# Substitutions in a minibinder against a Peptostreptococcaceae MarR-family transcriptional regulator

Target sequence: MNRKDLLQKILVFKRNLSFTYYKFLSTPHEYYPGEKMHMREVHVITEIGEGGLDNISELSERLNITKGAVSQYLKKLEKKGFIERVQESEDKRQYSVRLTEKGKELDKIHTKYDEEQYAKACPFFNEFTEEELELICRFEARFAEFGEEMLKYEKDENSDWGKNYI

Starting binder: ELSIFQQIILANFLADAEAYADSDDDFSDDEIFEELFRQYFGGVDDDDDDDDDEDAFYPFFSKKQKKELYPEFKKYFRKFRKELQ

Computed backbone of the complex, before any changes:
């Protein structure tokens, strides 16, 4: 199998994984006792953390979700009592968010759950050494760069850049 | 037909659409789609004087490319929204 065929297989794996992840995100689960929640609501809680968040635009970048989606998740979390908004000034666009005690509890539950899931994942990946996993991390970082560059060069039809990769 | 990269973007687009599930605001599917498409790609209007693209996730798609993406993304958006109900 040549380099082109291997890279094409990797792209197909990425596409398939993206849809698998979308299915996880779209399925609500009881992440807090008595509360059916989407996984991204929990991710918002962990990104806010005990320190709070002074600028909600940071959340959009950190989670790689749109600002509109962030606004919707924050509304849901506030309604459920996990966060509270703190108006910083008379400018209504400047506010911070903090976890309530309920939100801090959810953050702890999720952190513990994540640690347990990582422990369960170890035997699933036992065939890989730490060095091999480090190589995979470097590849994933490079792939993210490639994805951004590839999208830029689709705009330029005269560029040879994309023609050699797909 | 969407490229593999455009399909990866579509999966993320559909994931962001889930934020509007169970919203108090009773957004229609068309309203959700239009807002997400604008946030992802910017506007697809006839007037080039608007710079809606500066805040878009993918600001470098040409106007022609956005016009090609719009119907494909809308088709898959409507299909997936029905399947999740």
């Amino acid at each position: 199998m040549n380099r082109k065929d291997l890279l094409q297989k990797i792209l197909v794996f990425k596409r398939n994984l993206s849809f698998t992840y979308y299915k996880f995100l779209s399925t609500p689960h009881e992440y807090y006792p008595g509360e059916k929640m989407h996984m991204r609501e929990v991710h918002v809680i962990t990104e806010i953390g005990e320190g709070g968040l002074d600028n909600i635009s940071e959340l959009s970048e950190r989670l790689n979700i749109t600002k509109g989606a962030v606004s919707q998740y924050l509304k849901k979390l506030e309604k459920k009592g996990f966060i509270e908004r703190v108006q910083e000034s008379e400018d209504k666009r400047q506010y911070s968010v903090r976890l309530t005690e309920k939100g801090k509890e959810l953050d702890k539950i999720h952190t513990k759950y994540d640690e347990e899931q990582y422990a369960k994942a170890c035997p699933f990946f036992n065939e890989f050494t730490e060095e091999e996993l480090e190589l995979i991390c470097r590849f994933e970082a490079r792939f993210a760069e490639f994805g951004e560059e590839m999208l830029k060069y689709e705009k330029d039809e005269n560029s040879d850049w994309g023609k050699n990769y797909i | 037909e969407l490229s593999i990269f455009q399909q990866i973007i579509l999966a993320n687009f559909l994931a962001d659409a889930e934020a509007y599930a169970d919203s108090d605001d009773d957004f229609s599917d068309d309203e959700i789609f239009e807002e997400l498409f604008r946030q992802y790609f910017g506007g697809v209007d006839d007037d080039d004087d608007d710079d809606d693209d500066e805040d878009a996730f993918y600001p470098f798609f040409s106007k022609k490319q956005k016009k090609e993406l719009y119907p494909e993304f809308k088709k898959y958006f409507r299909k997936f929204r029905k399947e999740l109900q």

Binder helix 1 lay along target Leu11, Arg15, Ser18, Phe19 and Tyr22, and reached Arg40, Ala69 and Tyr73. Helix 2 and the following loop met target Asn64–Gly68, and that loop also touched Leu151. Helix 4 contacted target Glu154, Phe19, Tyr22 and Ser26.

All structures and binding changes here were computed, not observed. Each mutant was compared with its parent, the best design up to that point.

## p.Phe5His, p.Asp16Asn, p.Phe61Ile

Predicted affinity was essentially unchanged, and the parent was retained. In binder helix 1, His5 kept target Met150 but lost Ile166. Asn16 gave up the salt bridge to target Arg40 while still hydrogen-bonding to the Thr66 backbone, suggesting that the charge was dispensable here. Binder Ile61 made no steady contact.

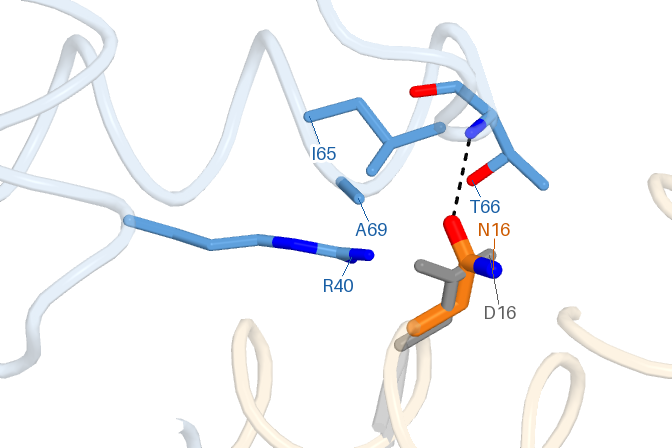
p.Asp16Asn is shown with target Arg40, Ile65, Thr66 and Ala69 (old side chain gray, new orange, target blue). Only one of the repeated predictions is pictured each time, with dashes for its possible hydrogen bonds; a bond that most other predictions lack is treated as absent in the text.

## p.Phe57Lys, p.Phe60Glu

Predicted affinity increased, and this mutant became the parent. In the binder loop, Lys57 replaced aromatic packing on target Asn64–Thr66 with packing and a backbone hydrogen bond at Asn64. Glu60 kept target Leu151 and added Lys155, including a backbone-to-backbone hydrogen bond. Flexible, polar side chains may suit these partly polar surfaces.

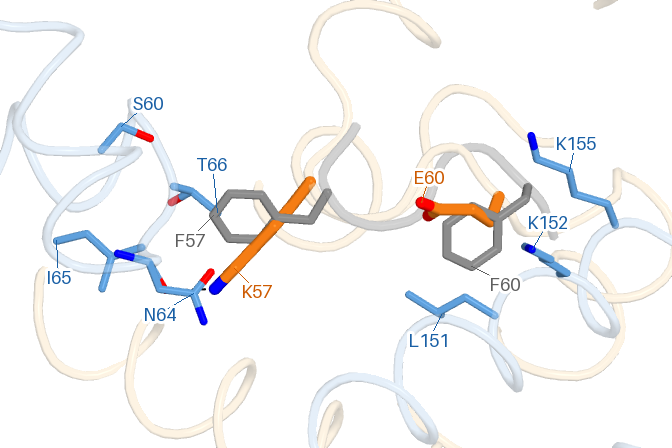
p.Phe57Lys and p.Phe60Glu are shown with target Asn64–Thr66, Leu151 and Lys155.

## p.Phe5His, p.Ala11Met, p.Tyr20Thr

This was a much poorer predicted binder, and no reliable complex emerged. In the parent, binder Phe5 sat among target Leu11, Phe143, Phe146, Gly147 and Met150, Ala11 against Ser18 and Phe19, and Tyr20 against Gln72. His5 had been tolerated earlier, but in another background, so the cause remained open.

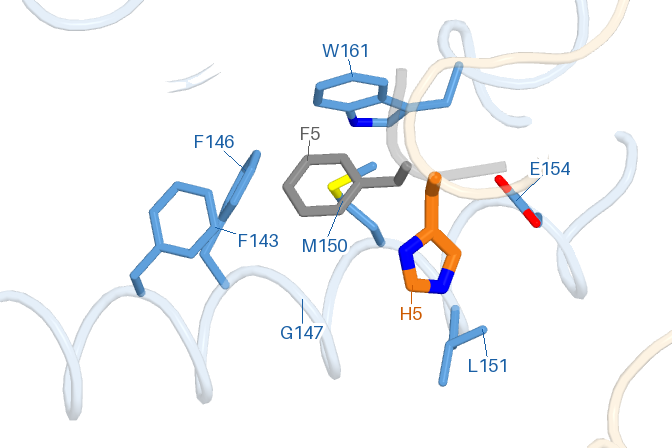
p.Phe5His is shown with target Phe143, Phe146, Gly147 and Met150.

## p.Phe5Met, p.Asp16Glu, p.Tyr20Ala

Predicted affinity decreased sharply, again without a dependable binding geometry. The binder lost its aromatic rings at positions 5 and 20, while Glu16 kept the charge that had paired with target Arg40 but lengthened the side chain. Their effects could not be separated.

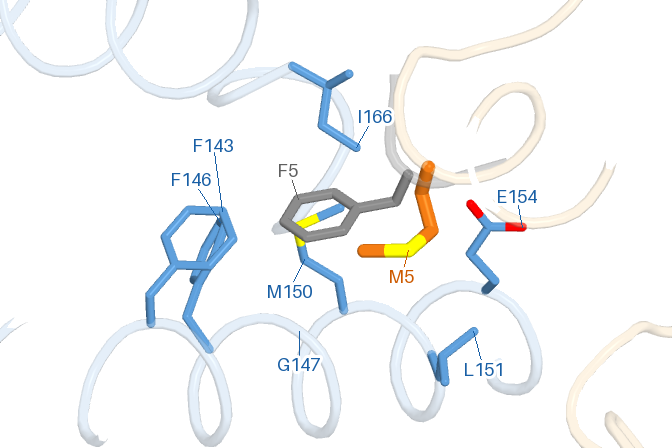
p.Phe5Met is shown with target Phe143, Phe146, Gly147 and Met150.

## p.Phe27Tyr, p.Leu84Asn

Predicted affinity held about level, so neither substitution was kept. Binder loop residue 27 only grazed target Gln72 in either form. At the end of helix 4, Asn84 exchanged packing on target Ser26 for a hydrogen bond to Tyr22, apparently an even trade.

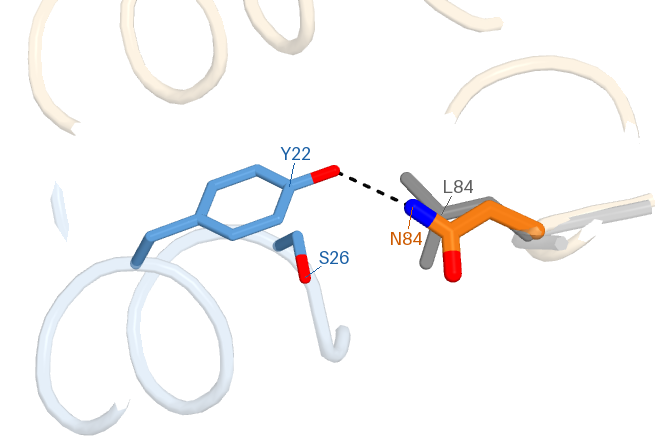
p.Leu84Asn is shown with target Tyr22 and Ser26.

## p.Ser3Asn, p.Glu60Leu, p.Lys64Leu

The mutant was a poorer predicted binder. Binder Leu60 moved to target Lys152, losing Leu151 and the Lys155 backbone hydrogen bond, a plausible cost. Binder Asn3 packed on target Gly162, and Leu64 lost a marginal contact with target Glu157.

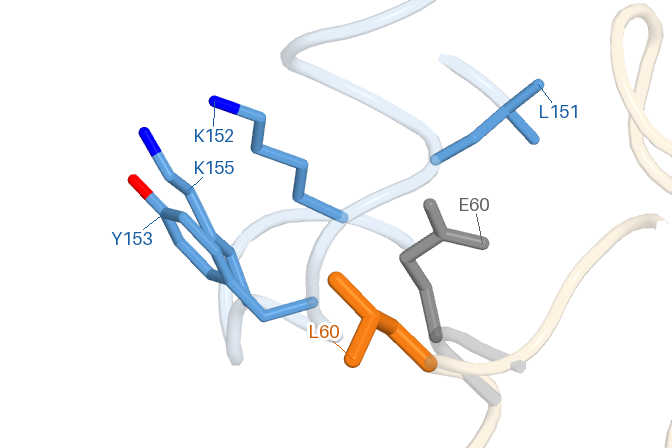
p.Glu60Leu is shown with target Leu151, Lys152 and Lys155.

## p.Gln7Arg, p.Asp16Tyr, p.Gln65Lys

A large decrease in predicted affinity followed. Binder Arg7 replaced a hydrogen bond to target Arg15 with a nearby like charge, and Ile8 lost its packing on target Lys14 and Arg15. Bulky Tyr16 lost the target Arg40 salt bridge and Thr66 hydrogen bond. These changes probably outweighed the new salt bridge from binder Lys65 to target Glu154.

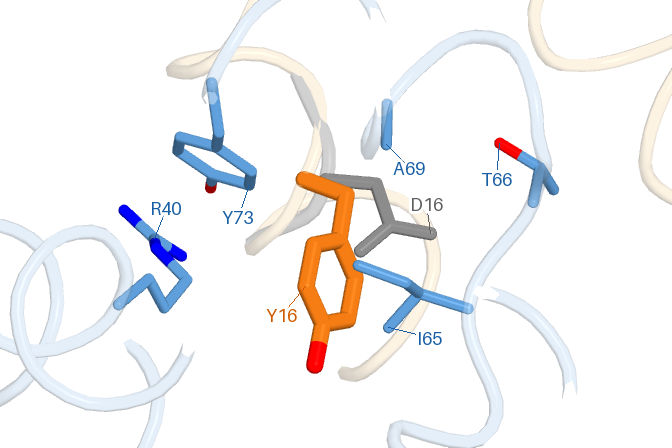
p.Asp16Tyr is shown with target Arg40, Ile65, Thr66, Ala69 and Tyr73.

## p.Glu1Asn, p.Ala11Gly, p.Leu84Gln

Predicted affinity decreased. Binder Gly11 lacked the methyl group that had packed on target Ser18 and Phe19, and may also have loosened helix 1. Binder Gln84 lost target Ser26, while residue 1 stayed free of steady contacts.

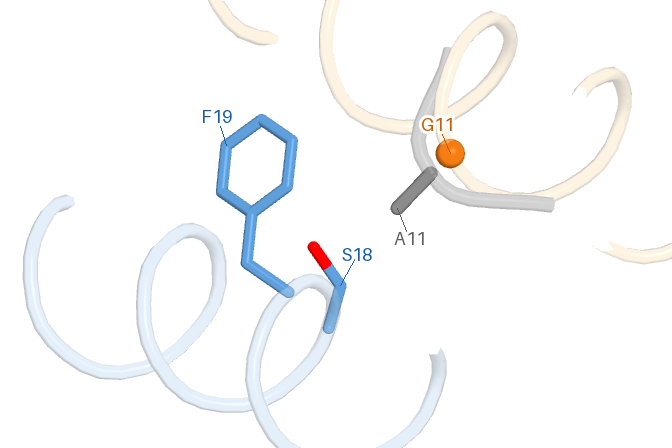
p.Ala11Gly is shown with target Ser18 and Phe19.

## p.Ser23Asp, p.Lys57Pro, p.Glu60Phe

These loop substitutions made a poorer predicted binder. Hydrogen bonds disappeared at each position: binder 23 to target Gln72, 57 to Asn64, and 60 to Lys155. Binder Phe60 still packed on target Leu151 and Lys155, suggesting that packing alone did not compensate.

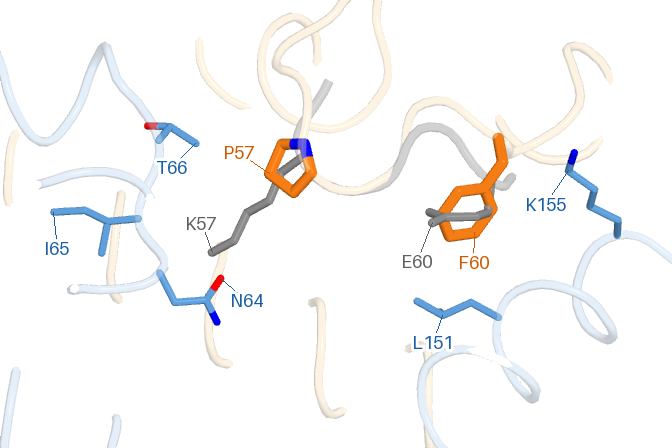
p.Lys57Pro and p.Glu60Phe are shown with target Asn64–Thr66, Leu151 and Lys155.

## p.Asp22Gln, p.Tyr40Phe, p.Gln65Lys

The mutant was a better predicted binder and became the parent. In binder helix 4, Lys65 turned a glancing contact with target Glu154 into a salt bridge and hydrogen-bonded to the Tyr153 and Ser159 backbones. Longer, neutral Gln22, in helix 1, gained packing and a hydrogen bond at target His38. Binder Phe40 still packed on target Thr66. Either polar gain could have contributed.

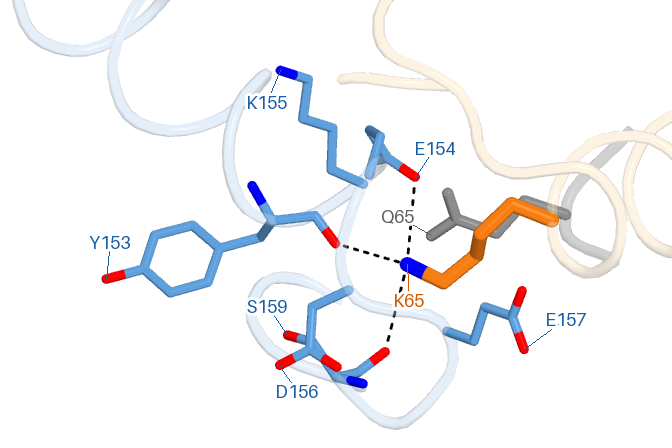
p.Gln65Lys is shown with target Tyr153, Glu154 and Ser159.

## p.Asp16Pro, p.Leu84Arg

Predicted affinity decreased steeply. Binder Pro16 lost its interactions with target Arg40, Ile65 and Thr66, and neighboring Ala15 lost its backbone hydrogen bond to Arg40. Proline probably distorted helix 1. Binder Arg84 hydrogen-bonded to the target Ser26 backbone but left Tyr22.

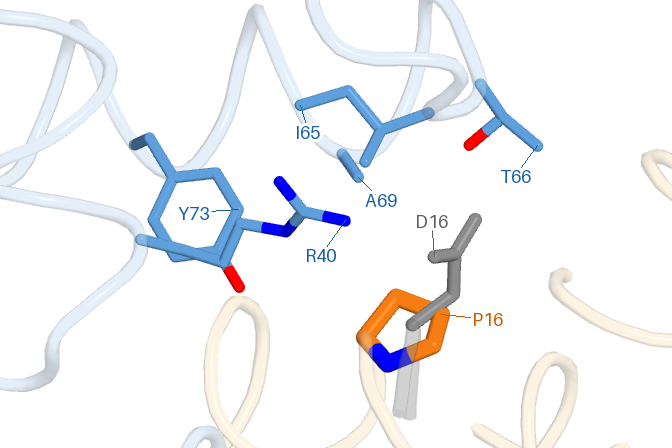
p.Asp16Pro is shown with target Arg40, Ile65, Thr66, Ala69 and Tyr73.

## p.Ala11Tyr, p.Lys64His

Predicted affinity barely moved, and the parent stayed. Binder Tyr11 kept target Ser18 and Phe19 and reached Arg15, so a large ring could fit, although nearby helix 1 packing on target Val12 and Phe19 was lost. Binder His64 packed on target Glu157, as lysine had.

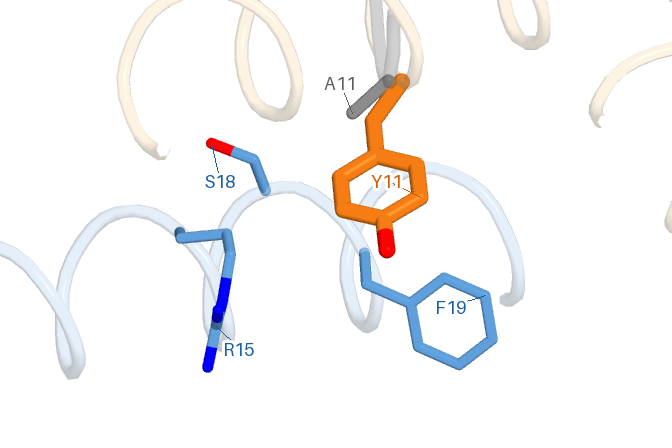
p.Ala11Tyr is shown with target Arg15, Ser18 and Phe19.

## p.Ser3Asn, p.Ala19Gly, p.Phe80Tyr

The result was a poorer predicted binder. Binder Gly19 gained a backbone hydrogen bond to target Tyr73 but lost alanine's packing on Ala69 and Tyr73, a likely penalty. Binder Tyr80 preserved packing on target Phe19 and Tyr22, and residue 3 shifted from target Lys163 to Trp161.

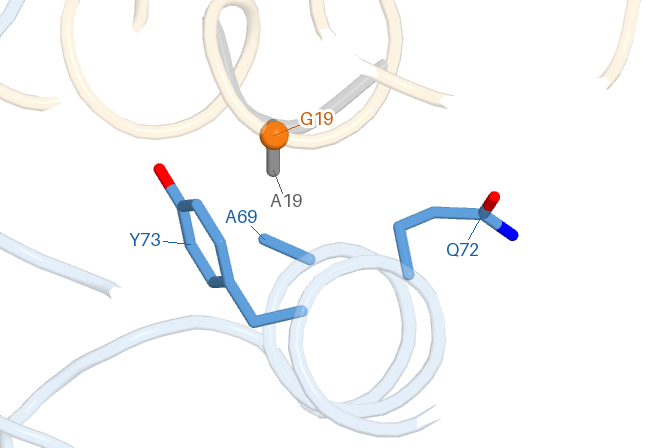
p.Ala19Gly is shown with target Ala69, Gln72 and Tyr73.

## p.Gln22Leu, p.Gln39Ile

Predicted affinity decreased. Binder Leu22 still packed on target His38, and Ile39 in helix 2 on target Thr66. Neither side chain could hydrogen-bond, however, and the lost bonds to target His38 and Thr66–Gly68 may explain the decline.

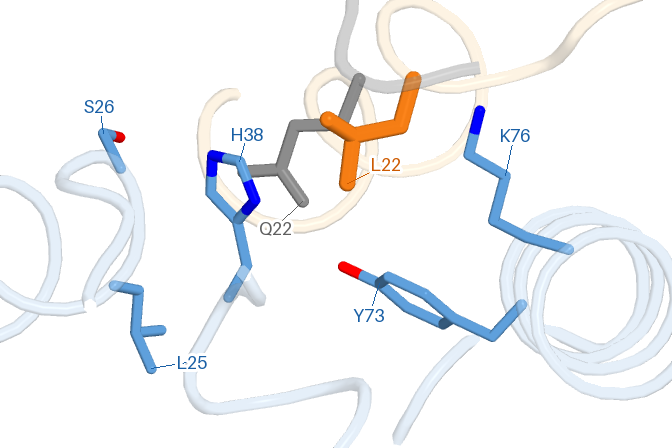
p.Gln22Leu is shown with target Leu25, Ser26, His38 and Lys76.

## p.Ala11Glu, p.Lys57Thr

This pair gave a far poorer predicted binder. Binder Glu11 hydrogen-bonded to target Ser18 but placed a charge against Phe19 and Tyr22, possibly at a desolvation cost, and Gln7 lost its bond to target Arg15. Shorter Thr57 no longer hydrogen-bonded to target Asn64.

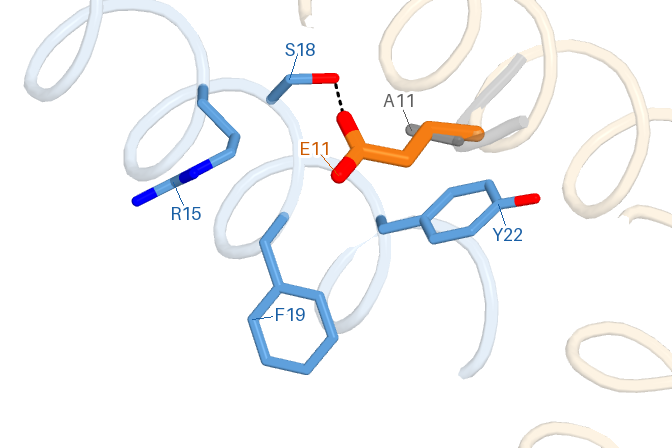
p.Ala11Glu is shown with target Arg15, Ser18, Phe19 and Tyr22.

## p.Ile4Tyr, p.Gln7Val

Predicted affinity decreased. Binder Tyr4 gained target Lys14 and Phe143 but lost Val12, Tyr165 and Ile166, while Val7 could only pack on target Arg15 rather than hydrogen-bond. Binder Phe5, Ile8 and Leu10 also lost contacts, suggesting a less snug helix 1.

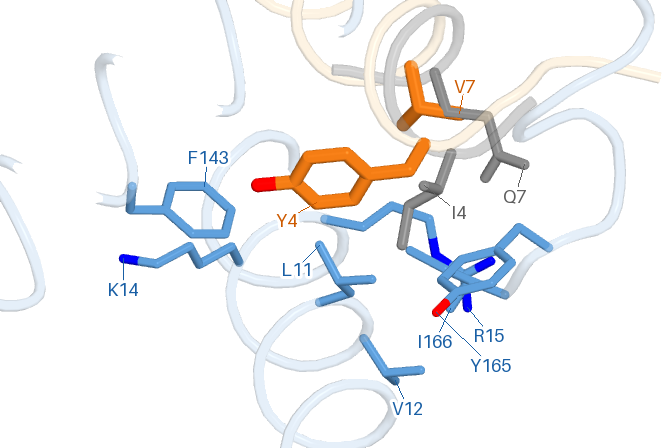
p.Ile4Tyr and p.Gln7Val are shown with target Leu11, Val12, Lys14, Arg15 and Phe143.

## p.Phe13Ile, p.Phe80Lys, p.Leu84Asn

Predicted affinity increased, making this mutant the parent. In binder helix 4, Lys80 kept target Phe19 but released Tyr22, while Asn84 hydrogen-bonded to both Tyr22 and Ser26. Binder residue 13 made no steady contact before or after. Asn84 had come with no gain earlier, so any benefit may have depended on its neighbors.

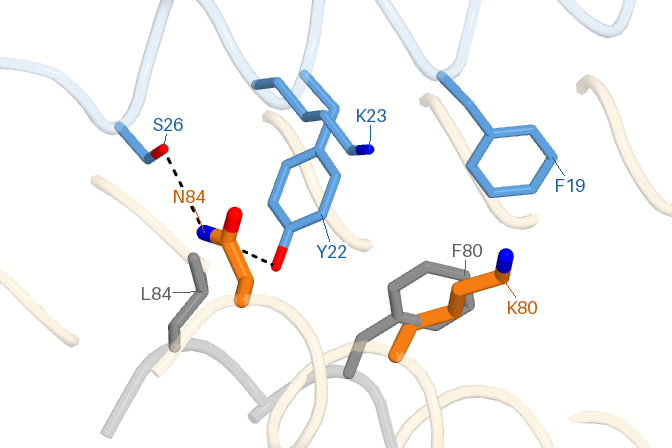
p.Phe80Lys and p.Leu84Asn are shown with target Phe19, Tyr22 and Ser26.

## p.Ala19Arg, p.Arg81Glu

Predicted affinity decreased drastically, and the complex could not be modelled with confidence. Arginine may have been too large for the space binder Ala19 occupied against target Ala69 and Tyr73. Binder Arg81 had only brushed target Tyr22, but its charge reversal may also have mattered.

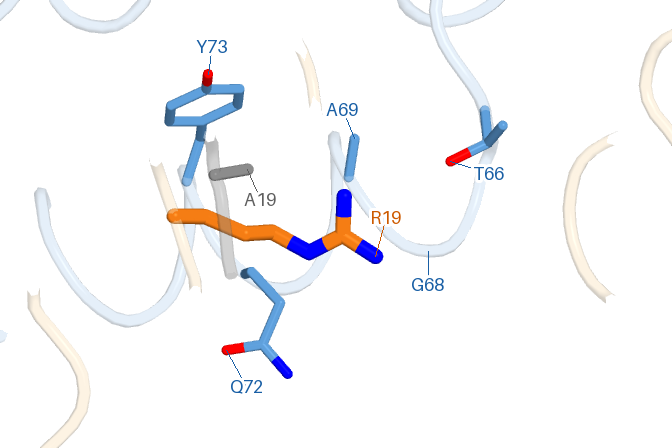
p.Ala19Arg is shown with target Gly68, Ala69, Gln72 and Tyr73.

## Final design and target preferences

The best design carried p.Phe13Ile, p.Asp22Gln, p.Tyr40Phe, p.Phe57Lys, p.Phe60Glu, p.Gln65Lys, p.Phe80Lys and p.Leu84Asn. It was a far better predicted binder than the start, with a confidently modelled interface.

Final binder: ELSIFQQIILANILADAEAYAQSDDDFSDDEIFEELFRQFFGGVDDDDDDDDDEDAKYPEFSKKKKKELYPEFKKYFRKKRKENQ

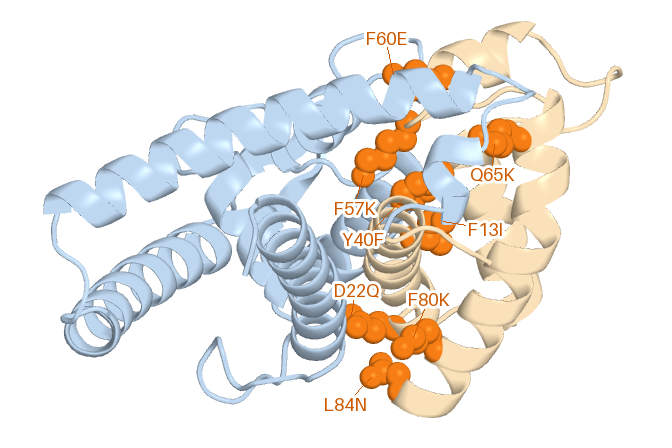
The final complex is shown with the target pale blue, the binder pale orange and substituted side chains as orange spheres.

Because substitutions came in groups, individual preferences remained inferences. The predictions favored keeping the central contacts of binder helix 1: hydrophobic Ile4 and Phe5 near target Leu11, Gln7 at Arg15, alanine or tyrosine at 11 against Ser18 and Phe19, short Asp or Asn at 16 beside Thr66, and Ala19 against Ala69 and Tyr73.

Around these, they favored polar binder residues: Gln22 at target His38, Gln39 at Thr66–Gly68, Lys57 at Asn64, Glu60 at Lys155, Lys65 at Glu154, and Asn84, accompanied by Lys80, at Tyr22 and Ser26.

They disfavored glycine at binder 11 or 19, glutamate at 11, arginine at 7 or 19, longer side chains or proline at 16, and nonpolar replacements for these hydrogen-bonding residues.